The target is a metallopeptidase family protein from Actinomycetota.

Target sequence: MRTEEFEEVIDRVLSELPPWVASLMDNVLIVAMDSPSPEDHKDAGREELLGEYVGVSLPDRAADYWGVLPDEIRLYRLAHLDLGLSRPETEEEIRRTLLHELGHYLGFSERRLHQLGWD

Starting minibinder sequence: SRKGFLRFNGKTIEVPEENIRAYRVLEFIFGAPGESLPEAIERLKKKYPREEAKEILEDALEALEDFQRRSGKDLSEEIELIKKALEELS

Structure prediction before any mutation:
């Protein structure tokens, strides 16, 4: 699956969101990447990261918080390909990864995600 | 606590039973193509026994209330729909 095809799967998943959910997506960027950035992940032990949510803390959003930086969801193409799945299974895994990270964006506090077992 | 859903060494990590609750909430919120929130509520009530449907709605309610607090977006209509559905199931 090439980068363009990976992005098309992401776009398809997003296009299938309910309209009221889609209206909430204006402060998040969805980025396809080949692999995690070495600078952000120089610690050992993270080999097969499929996706990542990078959020801005709400306490850091003071009244003068200009041009609020969007939260970012990163999906890692090579990690998905390394699963060795069929094309349909890979597309479903991309969907599961994206929806999981959107869960972080939409309303699962760290405590709530832990209670639900998303860690 | 770790971020994201992790696949390791080309294998699907089995979903622990605690992750089943998260998947049910995600499927409710993210719905089906073109689905409205009232339609998602009806699908949920048809798919799951009463107590499970209540649990999913309670989990979704908490998530949406938290998102409203964190984002400042107005989800009052969505929250009220879910609260009404919970009252109907109580």
């Amino acid at each position: 699956m090439r980068t363009e095809e990976f992005e098309e799967v992401i776009d398809r998943v997003l296009s299938e969101l309910p309209p009221w959910v889609a209206s909430l997506m204006d402060n998040v960027l969805i980025v396809a990447m080949d692999s995690p950035s070495p600078e952000d992940h120089k610690d050992a032990g993270r080999e097969e990261l499929l996706g990542e949510y990078v959020g801005v803390s709400l306490p850091d959003r003071a009244a003068d918080y200009w041009g609020v930086l969007p939260d970012e969801i990163r999906l890692y193409r090579l990690a998905h390909l390394d699963l060795g799945l069929s094309r349909p299974e890979t597309e479903e895994e991309i969907r599961r990864t994206l929806l999981h990270e959107l869960g972080h964006y939409l309303g699962f506090s760290e405590r709530r995600l832990h209670q639900l077992g998303w860690d | 606590s770790r971020k994201g859903f992790l696949r390791f060494n080309g294998k699907t990590i089995e979903v622990p039973e605690e992750n089943i609750r998260a998947y049910r909430v995600l499927e409710f919120i993210f719905g089906a193509p073109g689905e409205s929130l009232p339609e998602a509520i009806e699908r949920l009530k048809k798919k799951y026994p009463r107590e499970e449907a209540k649990e999913i709605l309670e989990d979704a309610l908490e998530a949406l209330e938290d998102f409203q607090r964190r984002s400042g977006k107005d989800l009052s209509e969505e929250i009220e729909l879910i609260k009404k559905a919970l009252e109907e199931l109580s």

All structures and binding outcomes described here are computed predictions, not laboratory measurements.

Q: Binder V15, in strand 2, has no steady target contact. Should the V15→I design bind worse than its parent, the starting sequence?

A: No, it should bind about the same, so the parent, meaning the best design so far, stays. The pose shifts, but I15 also lacks steady contact, which probably explains why its extra bulk matters little.

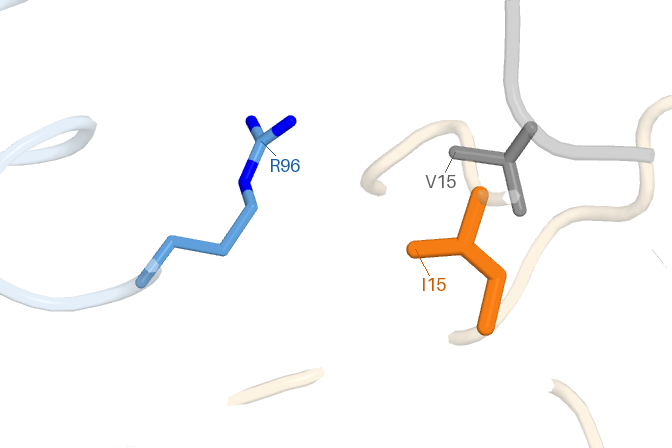
V15→I is shown with target R96, with the old side chain gray, the new one orange and the target blue. Here and below, any dashes link polar atoms that lie close in one sampled model; the text goes by what most predictions agree on, which may be fewer bonds.

Q: Binder R7, in strand 1, touches target L50 and forms a salt bridge with target E93, while R70, in helix 3, touches target L58. Would R7→W + R70→E be preferred over the parent?

A: No, they are predicted to bind similarly, and the parent stays. W7 makes no steady contact, while E70 still meets target L58. In the shifted pose, binder F8 reaches target L99 and binder A22 forms a backbone hydrogen bond with target L116, perhaps offsetting the lost salt bridge.

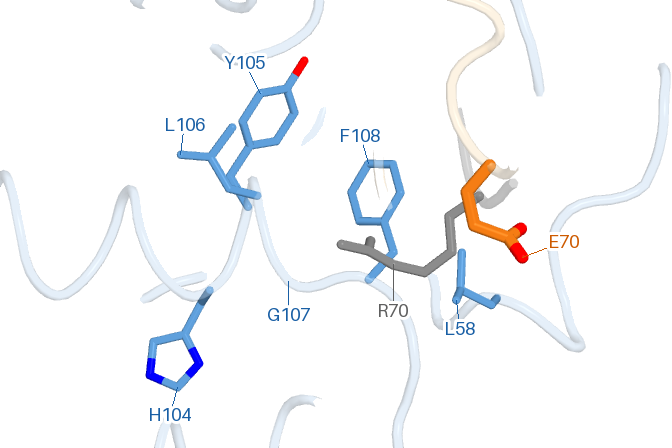
R70→E is shown with target L58, Y105 and L106.

Q: Binder loop residue G31 has no steady contact, while F67, in helix 3, rests against target L24, Y105 and L106. Is G31→M + F67→W likely to gain or lose affinity?

A: It is predicted to lose a great deal and is dropped. No reliable binding pose emerges. Tryptophan may crowd that hydrophobic patch, or the loop may need glycine's flexibility.

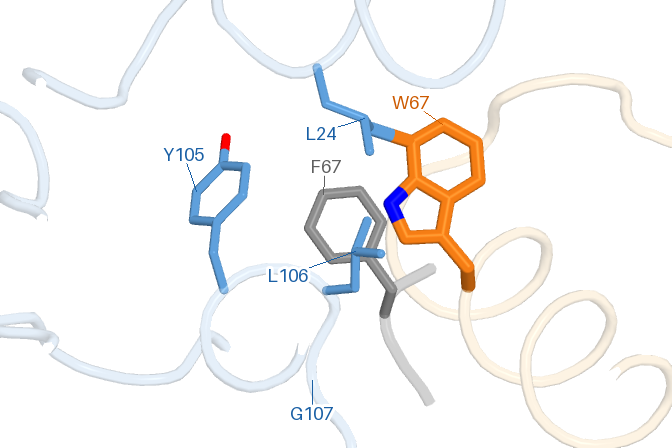
F67→W is shown with target L24, Y105 and L106.

Q: Binder K3, in strand 1, grazes target E52 and H104, and F67 sits on target L24, Y105 and L106. Should K3→S + F67→L bind worse than the parent?

A: Yes, predicted binding is worse, and the parent stays. The design cannot be placed confidently on the target. Leucine may cover the patch less well than phenylalanine, although S3 could contribute.

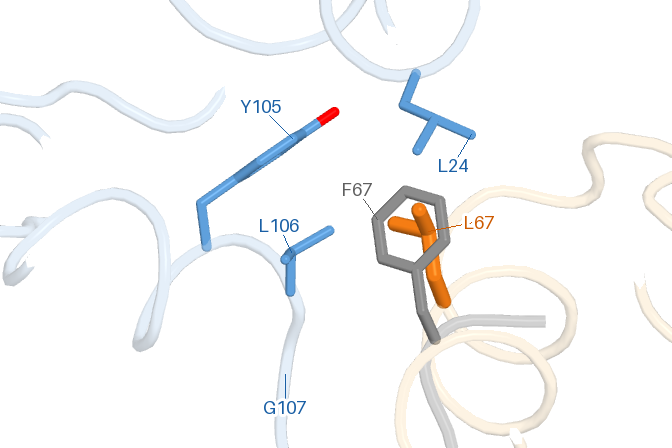
F67→L is shown with target L24, Y105 and L106.

Q: Binder F5, in strand 1, meets target H100 through packing and a backbone hydrogen bond, while loop residue A32 brushes target E16 and P18. Would F5→W + A32→G be preferred?

A: No, the parent is expected to bind better and is kept. The new pose is uncertain, so contacts offer no explanation. A bulkier ring or a looser loop could be responsible.

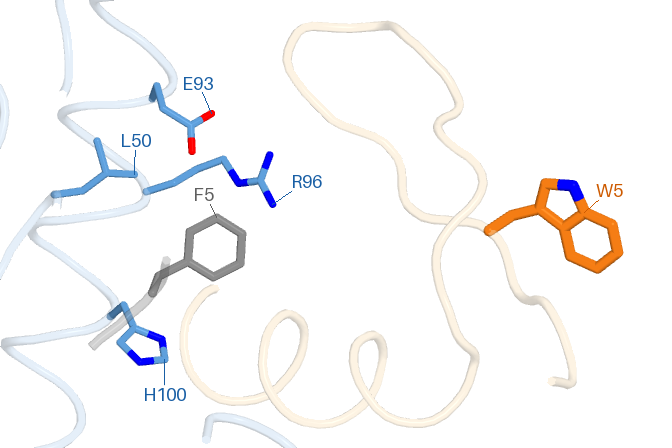
F5→W, laid onto the parent's pose, is shown with target L50, E93, R96 and H100.

Q: Binder F30, in helix 1, nestles among target L17, V21, L99 and L102, while D66, in helix 3, has no steady contact. Is F30→M + D66→Y likely to gain or lose affinity?

A: A large loss is predicted, and the design is dropped. It has no dependable pose. Flexible methionine may fill this hydrophobic pocket less well than a flat ring, though its effect cannot be separated from that of Y66.

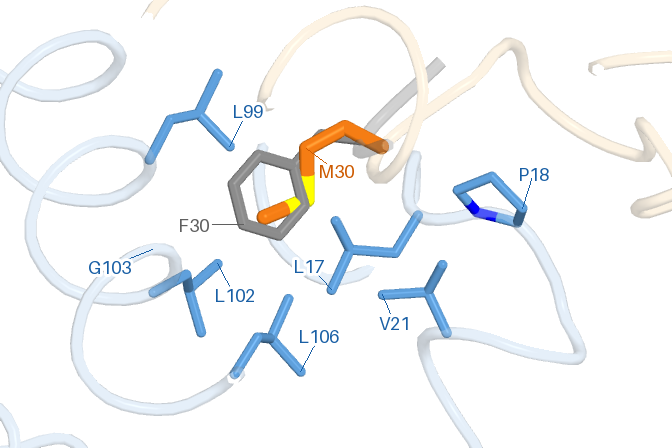
F30→M is shown with target L17, V21, L99 and L102.

Q: Binder A63, in helix 3, touches target F108. Should A63→S bind worse than the parent?

A: No, it should bind about equally well, and the parent stays. S63 still touches target F108, suggesting that a small polar side chain is tolerated. The pose shifts, bringing binder N9 to target E92 and binder Y23 to target W118 without evident benefit.

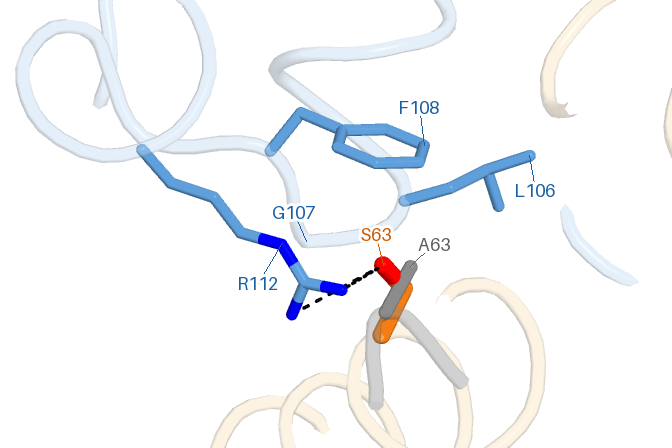
A63→S is shown with target F108 and R112.

Q: Binder A22, in helix 1, has no steady target contact. Would A22→L be preferred over the parent?

A: Yes, it is predicted to bind better and becomes the parent. L22 reaches target F108, probably because the longer hydrophobic side chain spans a gap that alanine cannot. As the pose shifts, binder I29 also meets that ring, binder Y23 hydrogen bonds to target H100, and binder D66 touches target R112.

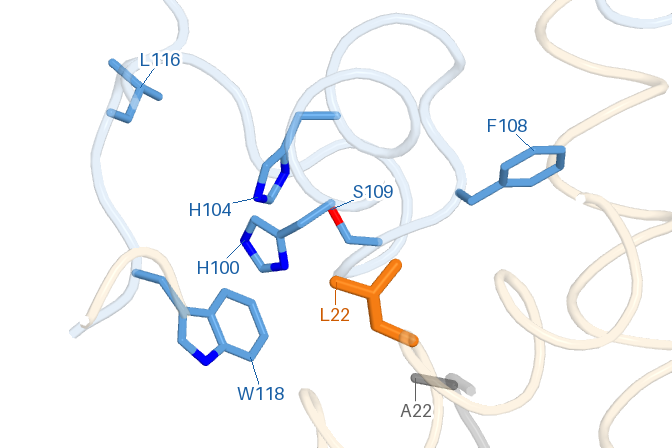
A22→L is shown with target H100, F108 and S109.

Q: Binder I29, in helix 1, touches target W20 and F108, and E78, in helix 4, also lies against W20. Is I29→V + E78→Q likely to gain or lose affinity?

A: It is predicted to gain, and both replacements join L22 in the parent. Each keeps its partners. In the shifted pose, binder L26 and F30 gain target L99 and P18, respectively, while binder D66 loses target R112 and binder R70 loses a hydrogen bond to target L106. Valine may permit a closer fit, or neutral glutamine may suit the tryptophan better, but neither is tested alone.

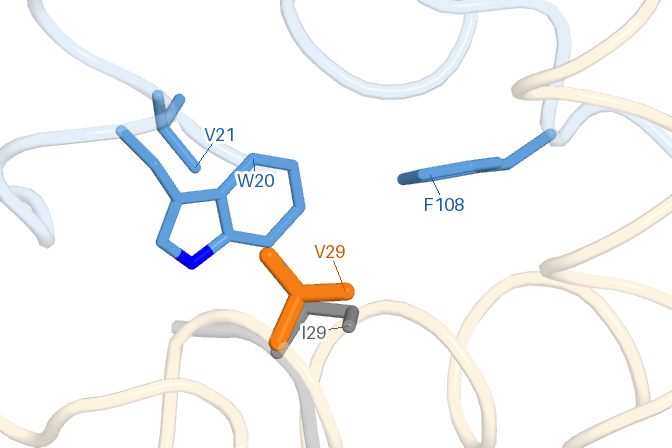
I29→V is shown with target W20, V21 and F108.

Q: Binder loop residue P33 rests against target E16. Should P33→E bind worse than the parent?

A: Yes, predicted binding is far worse, so P33 stays. E33 still touches target E16, placing two negative charges together, and repulsion is a likely cause. Binder N19 and L22 gain target E110, and L22 also target L113, while binder L26 loses target L99 and binder F30 loses target P18 and R95.

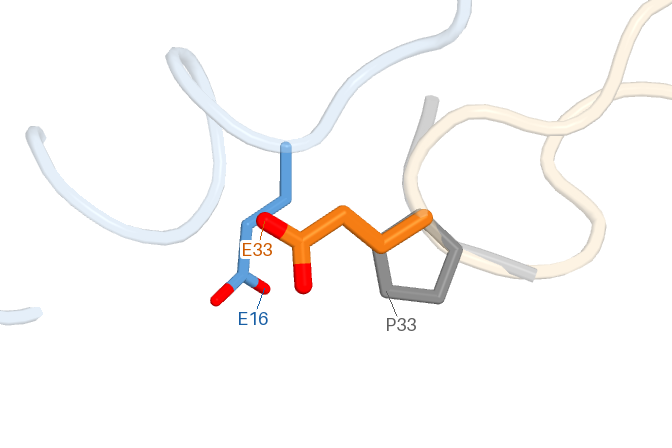
P33→E is shown with target E16.

Q: In the binder's loops, N9 hydrogen bonds to target E92, and K73 touches target L24 and forms a salt bridge with target D26. Would N9→G + K73→E be preferred?

A: No, the parent is expected to bind better and stays. The pose shifts, and G9 only skims target E92 and R95. E73 keeps target L24 and hydrogen bonds to target N27, but the salt bridge is gone. Either lost polar interaction could matter.

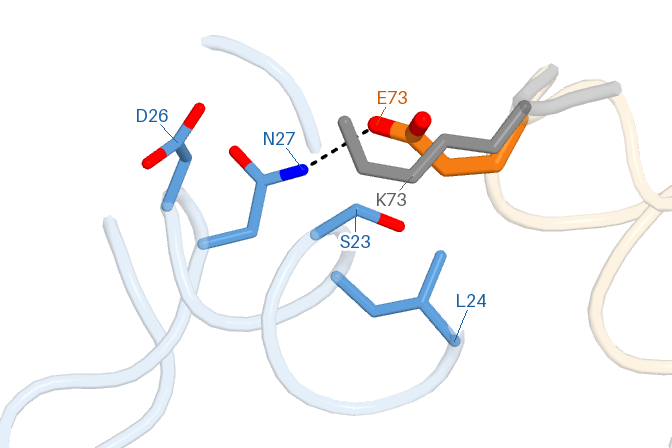
K73→E is shown with target L24, D26 and N27.

Q: Binder F30 fills the pocket around target L17 and L99, and F67 touches target L24, W66, Y105 and L106. Is F30→H + F67→L likely to gain or lose affinity?

A: It is predicted to lose heavily and is discarded. No trustworthy pose results. Polar histidine in a hydrophobic pocket and a smaller side chain at 67 may each weaken an anchor.

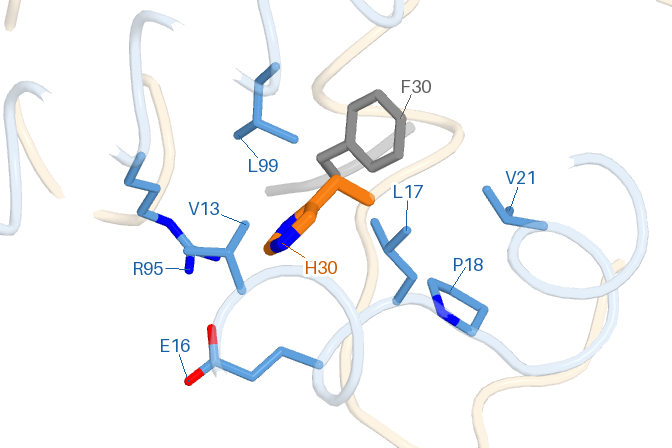
F30→H is shown with target L17, P18, V21 and L99.

Q: In binder helix 1, N19 grazes target H100 and L26 touches target L99. Should N19→L + L26→V bind worse than the parent?

A: Yes, it is expected to bind far worse and is dropped. L19 has no steady contact, while V26 retains target L99. Binder F30, G34 and L37 lose target P18, E16 and W20, respectively. Valine, shorter and less suited to helices, may disturb this region's seating, but L19 could share responsibility.

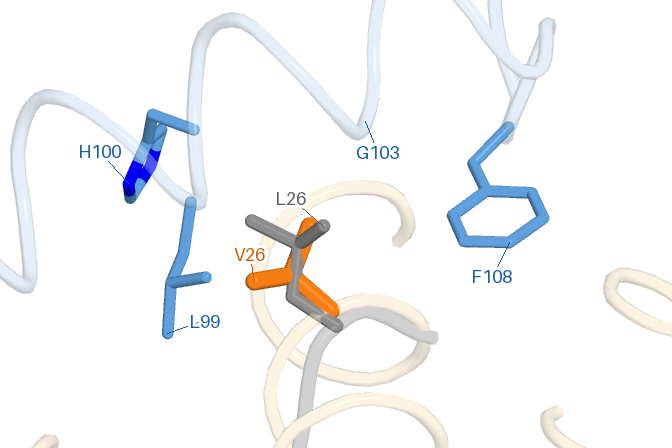
L26→V is shown with target L99, H100, G103 and F108.

Q: Binder L64, in helix 3, touches target W20 and F108, while K73 meets target L24 and pairs with target D26. Would L64→W + K73→H be preferred?

A: No, the parent is predicted to bind far better and stays. Both positions keep their partners, but H73 makes a hydrogen bond in place of the salt bridge. Binder R21 gains target W118, and binder F30 loses target P18. Weaker charge pairing or crowding by tryptophan may explain the decline.

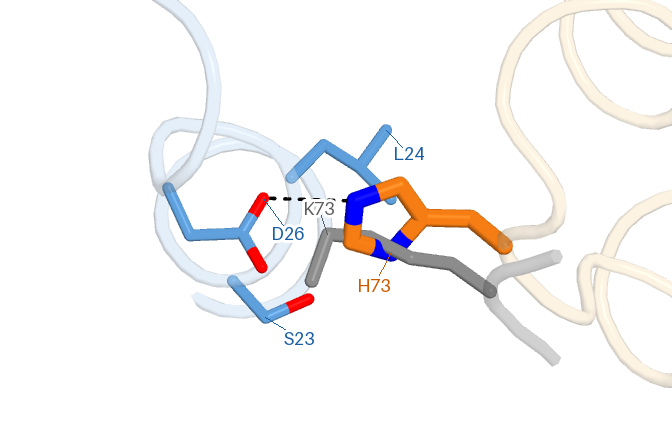
K73→H is shown with target S23, L24 and D26.

Q: Binder V25, in helix 1, lies against target F108. Is V25→A likely to gain or lose affinity?

A: It is predicted to lose affinity, so V25 stays. A25 still touches the ring, but the pose shifts. Binder L64 loses target F108, binder G34 loses its backbone hydrogen bond to target E16, and binder F30 trades target P18 for L106. Valine's bulk probably supports the surrounding packing.

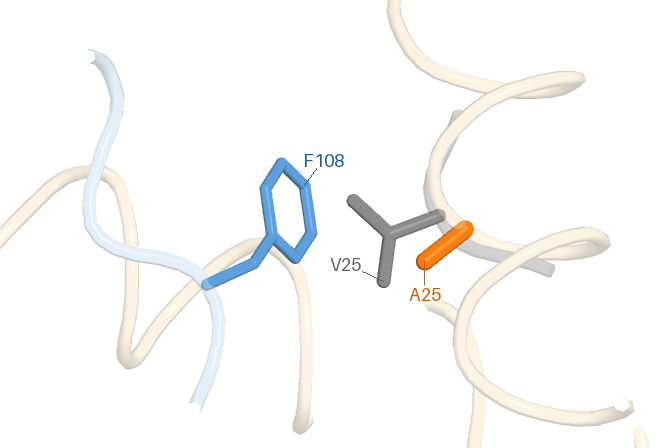
V25→A is shown with target F108.

Q: Binder F30 sits among target L17, P18, V21, L99 and L102, and K73 meets target L24 and D26. Should F30→Y + K73→I bind worse than the parent?

A: Yes, predicted binding is far worse, and the parent stays. The pose is unresolved. Tyrosine may bury a hydroxyl in nonpolar surroundings, and isoleucine cannot form the salt bridge, so either could be costly.

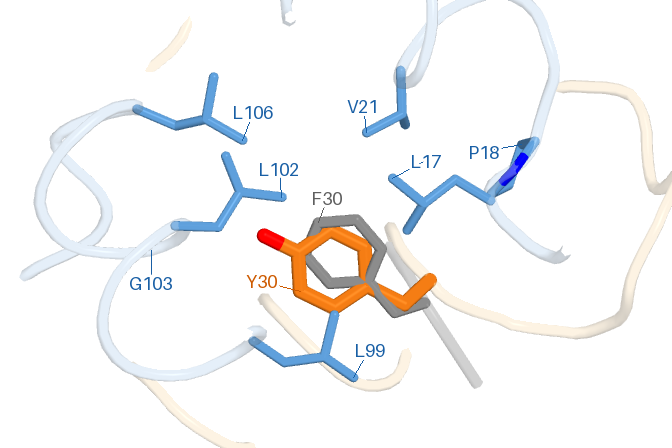
F30→Y is shown with target L17, V21, L99 and L102.

Q: Binder loop residue P33 touches target E16, and A63, in helix 3, touches target G107 and F108. Would P33→N + A63→P be preferred?

A: Yes, it is predicted to bind better and becomes the parent. N33 meets target E16 without glutamate's negative charge. P63 touches target F108 and L116, packing that may outweigh proline's usual cost in a helix. Binder N19 and L22 gain the same contacts seen with P33→E, and L26 and F30 lose the same ones, so those changes alone cannot explain the improvement.

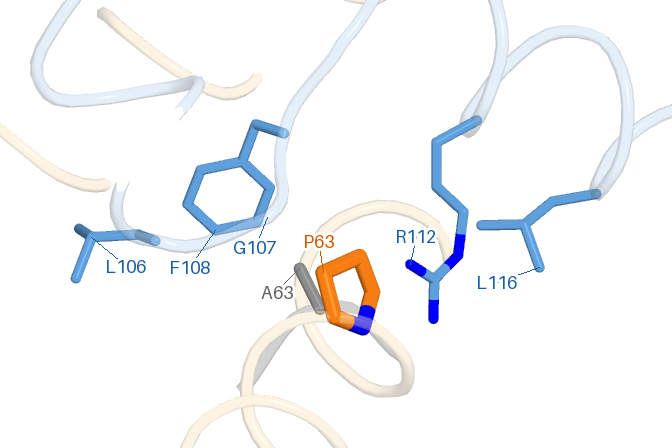
A63→P is shown with target G107, F108 and L116.

Q: Binder N19, in helix 1, now touches target E110, and P63 touches target F108 and L116. Is N19→Q + P63→A likely to gain or lose affinity?

A: It is predicted to lose, and the parent stays. Q19 adds a hydrogen bond to target E110, and binder R21 one to target L113's backbone. However, binder A63, L22 and L64 lose target L116, S109 and F108, respectively. This suggests that proline helps, although Q19 prevents a clean comparison.

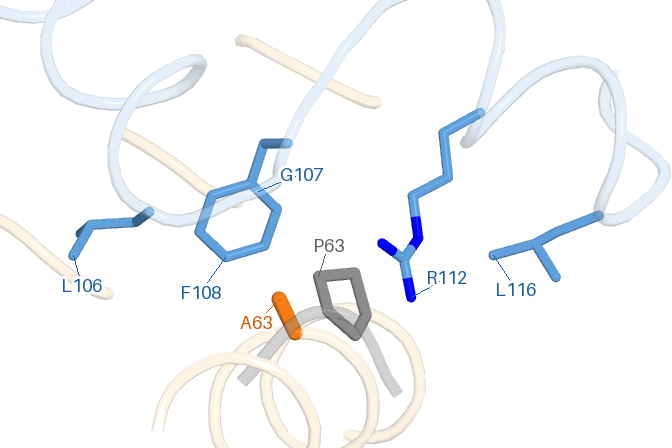
P63→A is shown with target F108, R112 and L116.

The best design overall carries A22→L + I29→V + P33→N + A63→P + E78→Q. It is predicted to bind far better than the start, with a confidently modelled interface.

Final sequence: SRKGFLRFNGKTIEVPEENIRLYRVLEFVFGANGESLPEAIERLKKKYPREEAKEILEDALEPLEDFQRRSGKDLSEQIELIKKALEELS

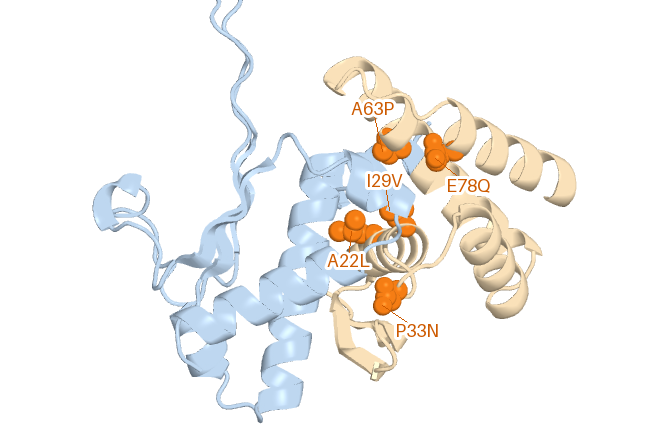
The final complex shows the target in pale blue and the binder in pale orange, with side chains that differ from the start as orange spheres.

The predictions favor a broad hydrophobic face with phenylalanines at binder positions 30 and 67. F30 fills the pocket of target L17, V21, L99, L102, G103 and L106, while F67 covers target L24, Y105 and L106. Nonpolar binder L22, V25, L26, V29, P63 and L64 surround target F108, with the clearest evidence for leucine over alanine at 22 and valine over alanine at 25. Binder V29, L37, L64, L75 and Q78 give target W20 uncharged neighbors.

Around that face, the predictions favor a neutral residue at binder 33 beside target E16 and lysine at 73 opposite target D26. Acidic binder E62 and D66 also pair with target R112 in the final model.

They argue against a negative charge at binder 33 and against shrinking V25. Replacing binder F30, F67 or K73 also looks risky, as do shortening L26 and enlarging L64: every such design is predicted to bind worse, although each carries a second replacement.